# Shaping a nanobody for a cyanobacterial DUF3368 protein

How can a binder cover a greasy patch while satisfying the charges around it? This site on a DUF3368 domain-containing protein from Cyanophyceae combines exposed helical leucines and valine with lysine, arginine and acidic side chains. Burying the nonpolar groups is favorable, but burying a charge without a partner is costly.

Target sequence: MIVISDTSAITNLASINKLALLPLLYQQVIIPEAVYRELVDIEPPVPGSAEVQAASWLEVKLITNREVVERLQTEVRLDPGESEAIALVLELGADLLLIDERRGRAEADRLGIKITGLLGILVEAKR

Starting nanobody: QVQLVETGGGLVQAGGSLRLSCAASGNTLSDYAVGWFRQAPGKQRELVAAIFTDGDTIYADSVKGRFTISRDNTKGSVYLQMNSLKPEDTAVYYCAAVRTGGPGKRDLYWGRGTQVTVSS

Computed backbone of the complex, before any changes:
């Protein structure tokens, strides 16, 4: 199972002290480089910044198809993290995208990408 | 499709209280896990509180002890009681709902948001 995450799922889980749910539910989570920068290159530090730098269950991957990323940013007006996350799903044939932002979710749905968000993660964890 | 409507936002002085309500248009939230999120200008949308169908709740550390999420399964509505409000609580507050029968790409619904402004 290949699971890719946008920034907001990670920061929100961290802010409620539930980031450990990600390895518990999915074992391994992949993020694009843009999402990693949004998590660790911001001052003051966002929730989860230290945890993701130390996380063995989190893998950072580079996007190779920049044309898709550029289209998502310019035509759909998605943020860099959202754009790279969706592009990475398409490159890797990922099974699930963790994303909460409305435009990013709508584009992922249009592309046939299976998605969930923070509330869905929490509901799954209660099972 | 589920359409969520938030009400109860407004302007309040620091230390004051507001009660937000979330209801589904023409439907009930009784079978949904429901969360309140907020987004201040220039910030990412963050979870404030969530309530599950079994009544369990989760709160962000920043609001614990001040905010209370509850539901009325008879009316099918979810509420956020916000007490001891601070200027940093100023944001647009959004209701979100997920059906407990399984997470999926079409199970998450968002409301349009209601503005909460806390003046000093």
């Amino acid at each position: 199972m290949i699971v890719i995450s946008d920034t907001s799922a990670i920061t929100n889980l961290a802010s409620i002290n539930k980031l450990a749910l990600l390895p518990l539910l999915y074992q391994q989570v992949i993020i694009p480089e843009a999402v990693y920068r949004e998590l660790v290159d911001i001052e003051p530090p966002v929730p989860g910044s230290a945890e993701v730098q130390a996380a063995s269950w989190l893998e950072v991957k580079l996007i190779t198809n920049r044309e898709v990323v550029e289209r998502l940013q310019t035509e759909v007006r998605l943020d860099p993290g959202e754009s790279e996350a969706i592009a990475l799903v398409l490159e890797l044939g990922a099974d699930l995208l963790l994303i909460d932002e409305r435009r990013g979710r709508a584009e992922a749905d249009r592309l046939g990408i299976k998605i969930t968000g923070l509330l869905g993660i929490l509901v799954e964890a209660k099972r | 499709q589920v359409q969520l409507v938030e009400t109860g936002g407004g302007l309040v002085q620091a230390g004051g209280s507001l009660r937000l309500s979330c209801a589904a248009s023409g439907n009930t939230l009784s079978d949904y896990a429901v969360g309140w999120f907020r987004q201040a200008p220039g910030k990412q949308r963050e979870l404030v509180a969530a309530i599950f169908t079994d009544g369990d709740t989760i709160y962000a550390d920043s609001v614990k002890g001040r905010f209370t999420i509850s539901r009325d399964n008879t009316k099918g509505s979810v509420y956020l009681q916000m007490n001891s409000l601070k200027p940093e609580d100023t944001a647009v507050y959004y209701c979100a709902a997920v059906r407990t029968g399984g997470p999926g790409k079409r199970d998450l619904y968002w409301g349009r948001g209601t503005q909460v402004t806390v003046s000093s």

All structures here are models, so every effect on binding is predicted rather than measured. Numbering runs sequentially along each chain, without an antibody scheme. Each variant changes the nanobody and is compared with the current lead, initially the starting design.

## 1. Positions 35 and 108

What follows from G to V at position 35 in CDR1 and L to W at position 108 in CDR3?

Prediction: Binding is much weaker. Binder G35 grazes target L119, and binder L108 rests against target R105. The variant has no reliable pose, so crowding by either larger side chain is only a possibility.

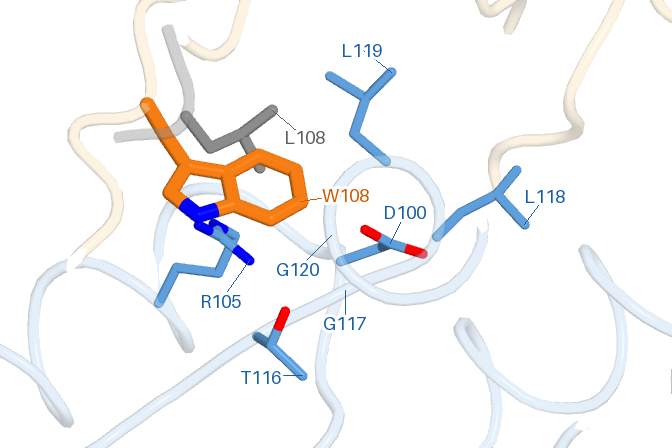
L to W at position 108 near target D100, R105 and L119, with old side chains gray, new ones orange and target residues blue. The close-ups each come from a single predicted structure, whose polar contacts are dashed; the description keeps to bonds found in a majority of the models.

## 2. Positions 54 and 56

How does CDR2 respond to D to E at position 54 and D to G at position 56?

Prediction: The pair is predicted to weaken binding greatly. Both aspartates form salt bridges with target K126, whereas the variant cannot be placed confidently. Lengthening one acid and removing the other may undo that pairing.

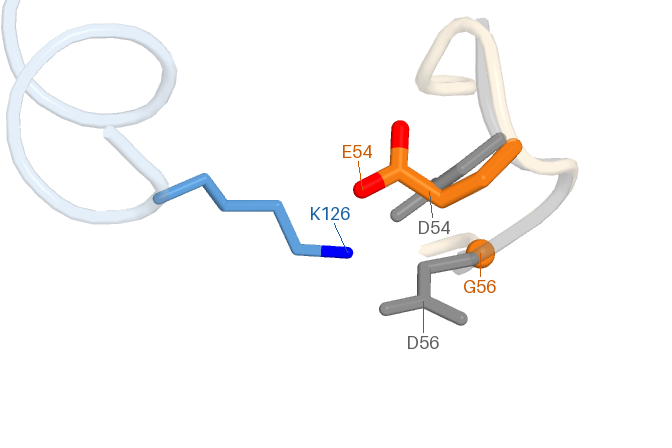
D to E at position 54 and D to G at position 56, beside target K126.

## 3. Positions 52, 98, 101 and 102

What about F to V at position 52, V to I at 98, G to D at 101 and G to K at 102?

Prediction: Predicted binding is reduced. Binder F52 covers target L122, V123 and K126, and binder V98 meets target L119, while the CDR3 glycines make little contact. With the new pose uncertain, no single cause emerges.

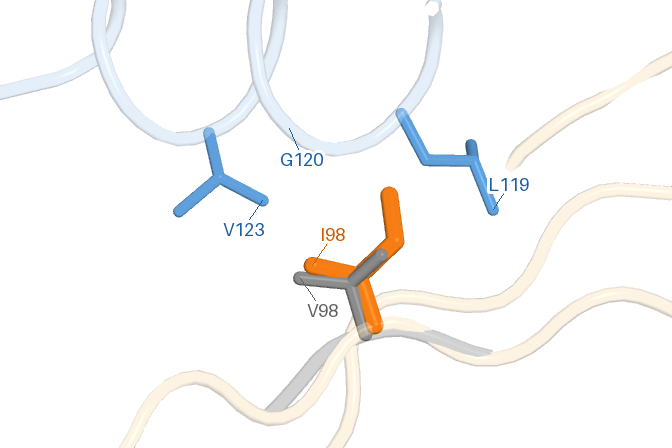
V to I at position 98, overlaid on the earlier pose near target L119, G120 and V123.

## 4. Positions 35 and 102

What is the effect of G to L at position 35 and G to I at position 102?

Prediction: This variant is far inferior by the score. Binder G35 skims target L119, binder G102 has no steady partner, and replacing them leaves no dependable pose. Both positions may need glycine's small size or flexibility, though neither is tested alone.

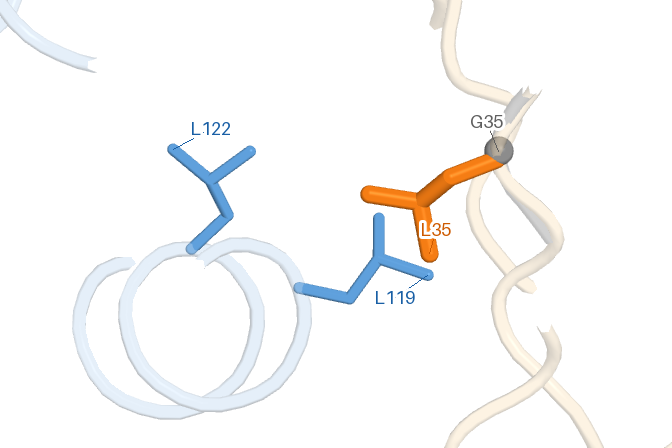
G to L at position 35, overlaid on the earlier pose near target L119 and L122.

## 5. Position 106

What does R to Y at position 106 do in CDR3?

Prediction: It is predicted to strengthen binding and becomes the current lead. The arginine forms a salt bridge with target D109. Tyrosine instead hydrogen-bonds to target D100 and lies against target R105, I115, T116, G117 and G120. A broad ring with a polar tip apparently offers more than one exposed charge pair.

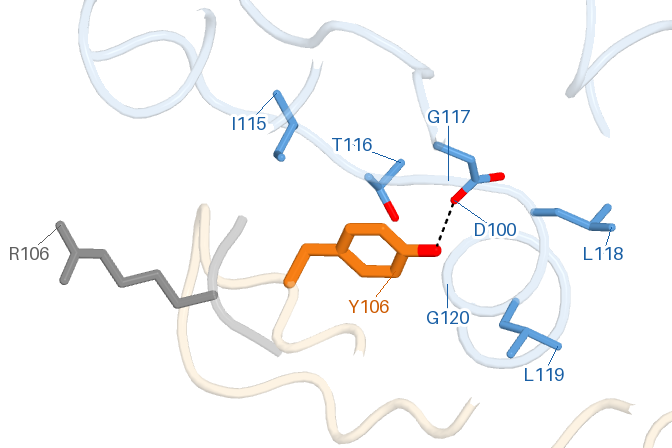
R to Y at position 106, near target D100, I115, T116 and G120.

## 6. Positions 52, 56, 58 and 98

How do F to L at position 52, D to E at 56, I to L at 58 and V to I at 98 fare?

Prediction: Predicted binding falls sharply. The original residues engage target I16, L119, L122, V123 and K126, but the variant finds no convincing pose. Each change preserves hydrophobicity or charge, suggesting that shape matters too.

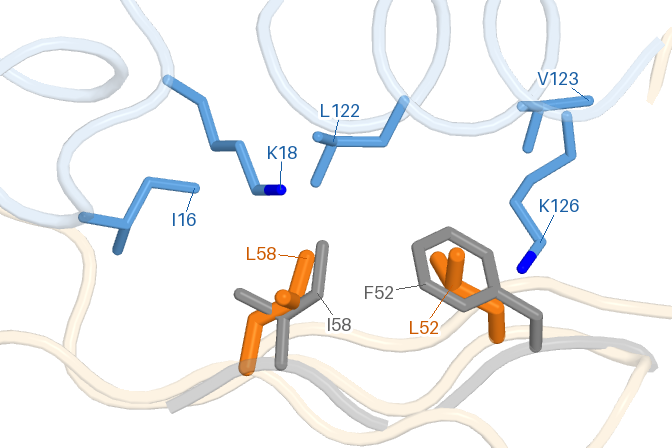
F to L at position 52 and I to L at position 58, near target I16, L122, V123 and K126.

## 7. Positions 35, 54, 58 and 59

What results from G to S at position 35, D to K at 54, I to G at 58 and Y to H at 59?

Prediction: Binding is far weaker, and the pose is unresolved. Lysine replaces an acidic partner of target K126, inviting repulsion, while glycine removes the side chain touching target I16 and L122. Either could contribute, as could the changes at the lightly contacting positions 35 and 59.

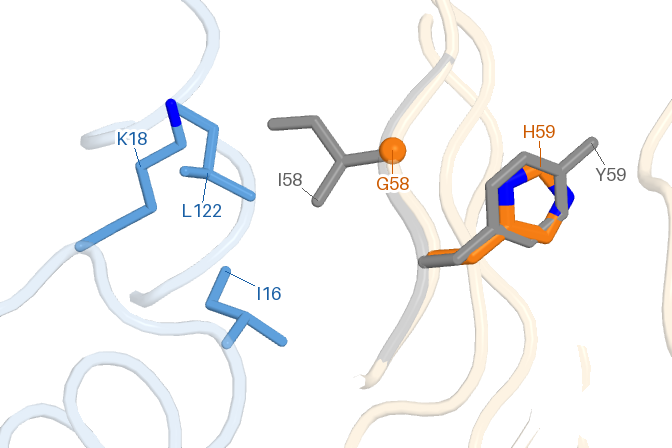
I to G at position 58 and Y to H at position 59, overlaid on the earlier pose near target I16, K18 and L122.

## 8. Positions 54, 59 and 106

What happens with D to N at position 54, Y to N at 59 and Y to F at 106?

Prediction: Predicted binding is greatly reduced, with no trustworthy pose. The changes remove a charge facing target K126, a ring brushing target I16 and the hydroxyl available to target D100. Their separate costs are unknown.

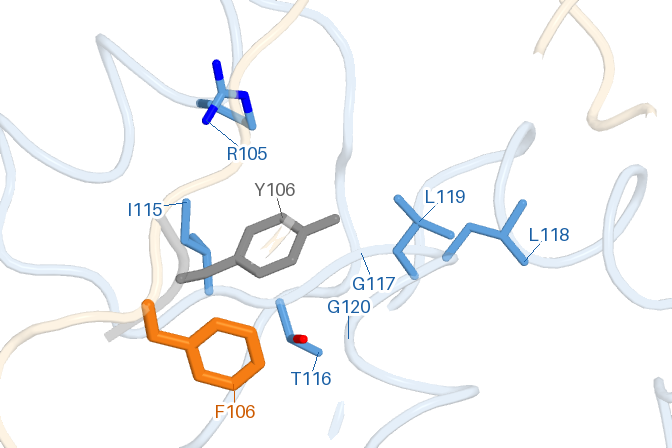
Y to F at position 106, overlaid on the earlier pose near target R105, I115, T116 and G120.

## 9. Positions 32 and 52

Where do Y to L at position 32 and F to L at position 52 leave the design?

Prediction: Predicted binding is improved, and both changes enter the current lead. Binder L52 keeps target L122 and K126 but loses V123, while position 32 has no steady contact before or after. The contacts do not explain the gain, but leucine at 52, also present in variant 6, is evidently tolerable.

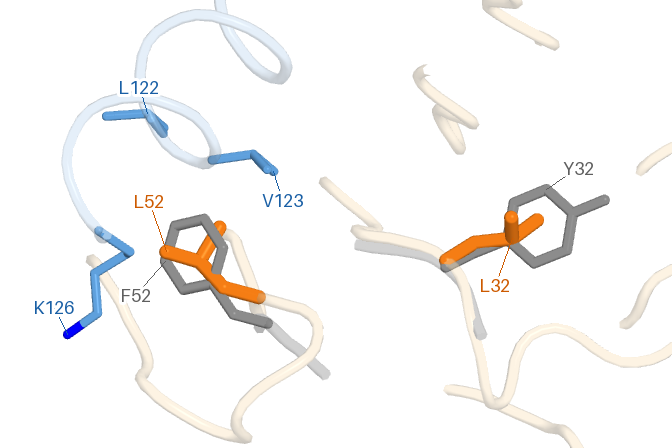
F to L at position 52 and Y to L at position 32, with target L122, V123 and K126.

## 10. Position 54

What does D to Y at position 54 do?

Prediction: The change is predicted to weaken binding. The salt bridge to target K126 disappears, and tyrosine merely brushes target R127. This isolated change suggests that the aspartate's charge pairing is valuable.

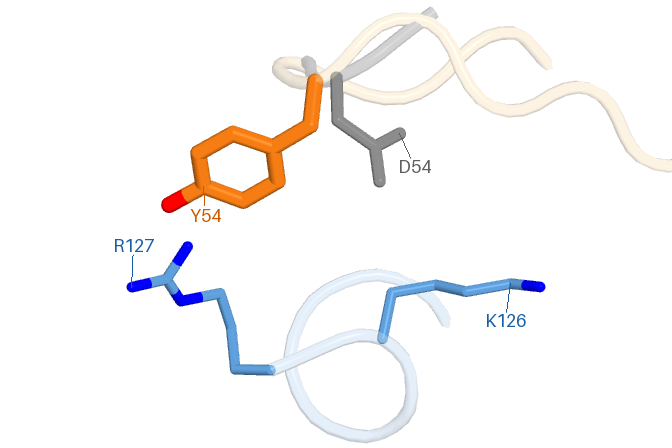
D to Y at position 54, beside target K126 and R127.

## 11. Positions 50, 52, 58 and 104

How about A to G at position 50, L to I at 52, I to N at 58 and G to L at 104?

Prediction: The variant is markedly inferior by the score. Binder I52 adds target V123, N58 retains target I16 and L122, and L104 settles against target K114. However, position 50 and framework F37 both lose touch with target L119. Poorer coverage of that leucine may outweigh the additions.

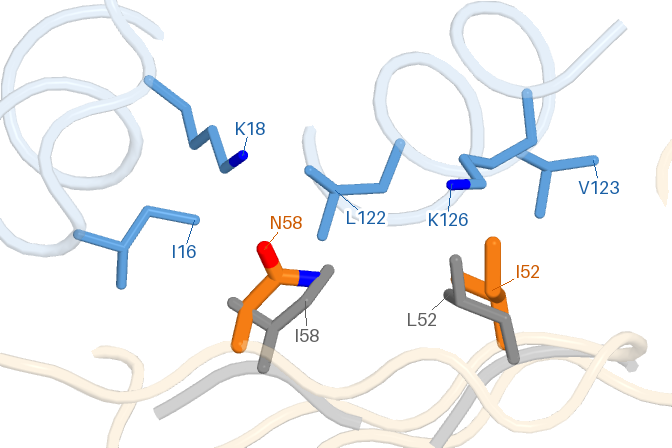
L to I at position 52 and I to N at position 58, near target I16, L122, V123 and K126.

## 12. Positions 31, 34, 58 and 105

What comes of D to L at position 31, V to T at 34, I to E at 58 and K to L at 105?

Prediction: Predicted binding is stronger, making this the current lead. Binder E58 keeps target I16, gives up L122 and gains a salt bridge to K18. Position 105 moves from grazing target I115 to lying against K114, while contacts at 31 and 34 are unchanged.

Binder L32 now reaches target V123. Binder Y106 trades target D100, I115 and T116 for V123 and a hydrogen bond to E124. The new charge pair plausibly helps, but credit belongs to the group.

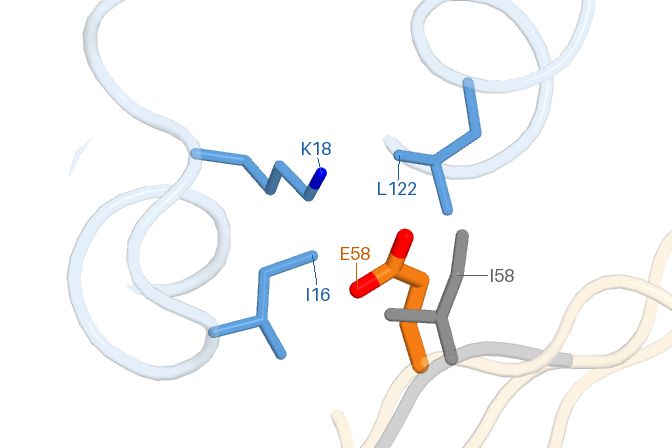
I to E at position 58, near target I16, K18 and L122.

## 13. Positions 29, 99 and 103

What is the outcome of L to F at position 29, R to P at 99 and P to A at 103?

Prediction: The variant is superior by the score and takes over as the current lead. Positions 29 and 99 still lack steady contacts. Binder A103 now skims target E124, which also gains a hydrogen bond from the binder's G104 backbone. Relocating a proline may favor a better CDR3 shape.

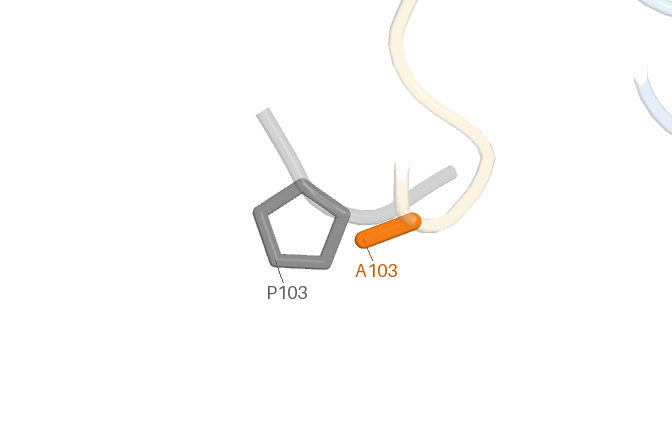
P to A at position 103, with no target residue near enough to draw.

## 14. Position 97

How does A to P at position 97 affect CDR3?

Prediction: Binding is greatly weakened in the model. Alanine's light touch on target L119 vanishes. So do backbone hydrogen bonds from binder G104 to target E124 and binder Y106 to target R105, along with Y106's contact with target G120. Proline probably distorts the loop from its base.

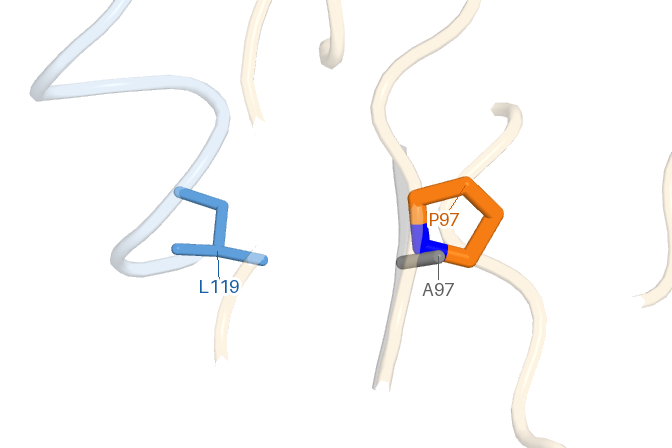
A to P at position 97, near target L119.

## 15. Position 33

What follows from A to L at position 33 in CDR1?

Prediction: Predicted binding is much weaker. Alanine just reaches target L119 and V123, whereas leucine yields no reliable pose. Even beside hydrophobic residues, there may be too little room for a larger side chain.

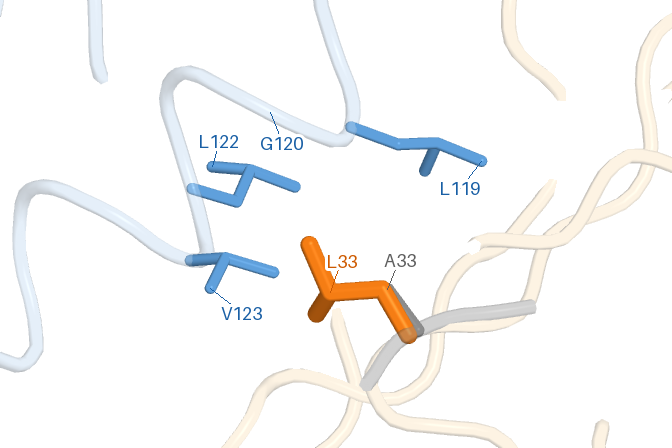
A to L at position 33, overlaid on the earlier pose near target L119, L122 and V123.

## 16. Positions 33, 58, 97 and 106

What about A to F at position 33, E to S at 58, A to Y at 97 and Y to Q at 106?

Prediction: This set is predicted to weaken binding severely, and its pose is uncertain. Rings replace two alanines beside target L119, the acid paired with target K18 goes, and so does the ring covering target G120, V123 and E124. Crowding at 33 would agree with variant 15, but is not isolated here.

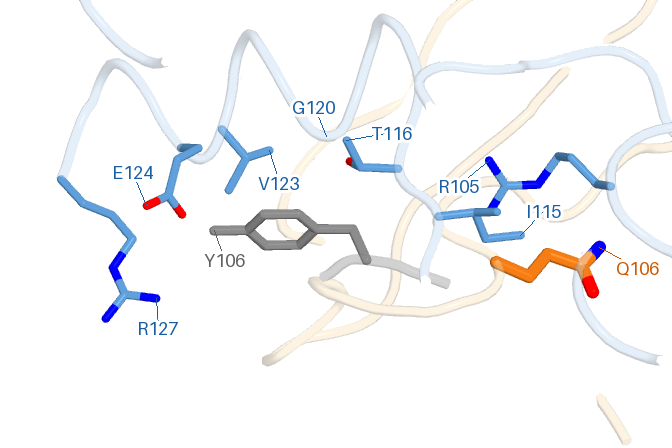
Y to Q at position 106, overlaid on the earlier pose near target R105, G120, V123 and E124.

## 17. Positions 103 and 105

How do A to R at position 103 and L to K at position 105 fare?

Prediction: Predicted binding drops steeply. Binder R103 loses alanine's slight contact with target E124. Binder K105 leaves target K114 for a salt bridge with E124, but approaches the like-charged R127. The backbone hydrogen bonds of binder G104 and Y106 also disappear, losses that the new bridge apparently cannot repay.

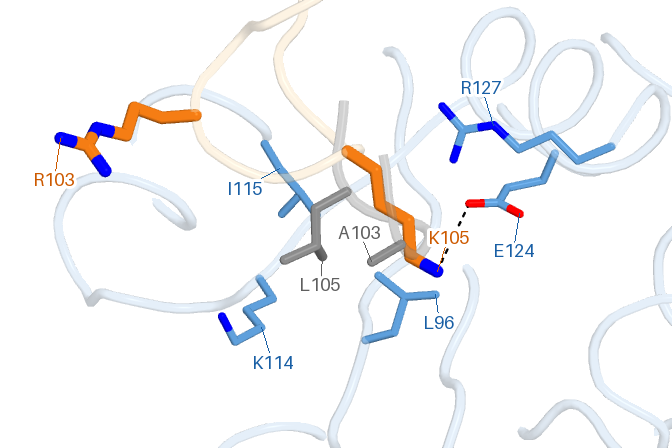
L to K at position 105 and A to R at position 103, near target K114, E124 and R127.

## What the target favors

Variant 13 is the best overall and also carries the changes from variants 5, 9 and 12. Its modeled interface is confident, and its predicted binding is far stronger than the starting design's.

Final nanobody: QVQLVETGGGLVQAGGSLRLSCAASGNTFSLLATGWFRQAPGKQRELVAAILTDGDTEYADSVKGRFTISRDNTKGSVYLQMNSLKPEDTAVYYCAAVPTGGAGLYDLYWGRGTQVTVSS

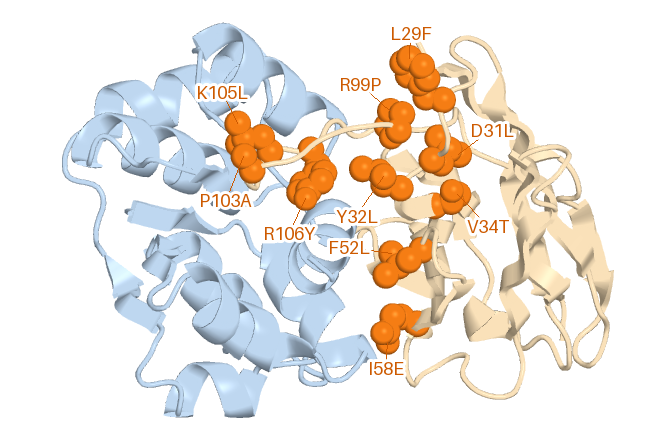
The final complex, with the target pale blue, the binder pale orange and changed side chains as orange spheres.

The predictions favor nonpolar cover for target I16, L118, L119 and V123, supplied by binder L32, F37, L47 and V98. Around it they favor acids facing lysines: binder D54 and D56 at target K126, with L52 alongside, and binder E58 at target K18. Framework L47, D61 and W110 add hydrogen bonds to target N12, S15, N17 and D100.

In CDR3, the models favor tyrosine at 106, offering both a ring and hydrogen bonding near target E124. Binder L105 and L108 lie against target K114 and R105, and the G104 backbone bonds to target E124.

The predictions disfavor bulk at binder position 33, proline at 97 and losing the aspartate at 54. Less certainly, since these changes come in groups, they argue against enlarging G35 or placing positive charges at 103 and 105.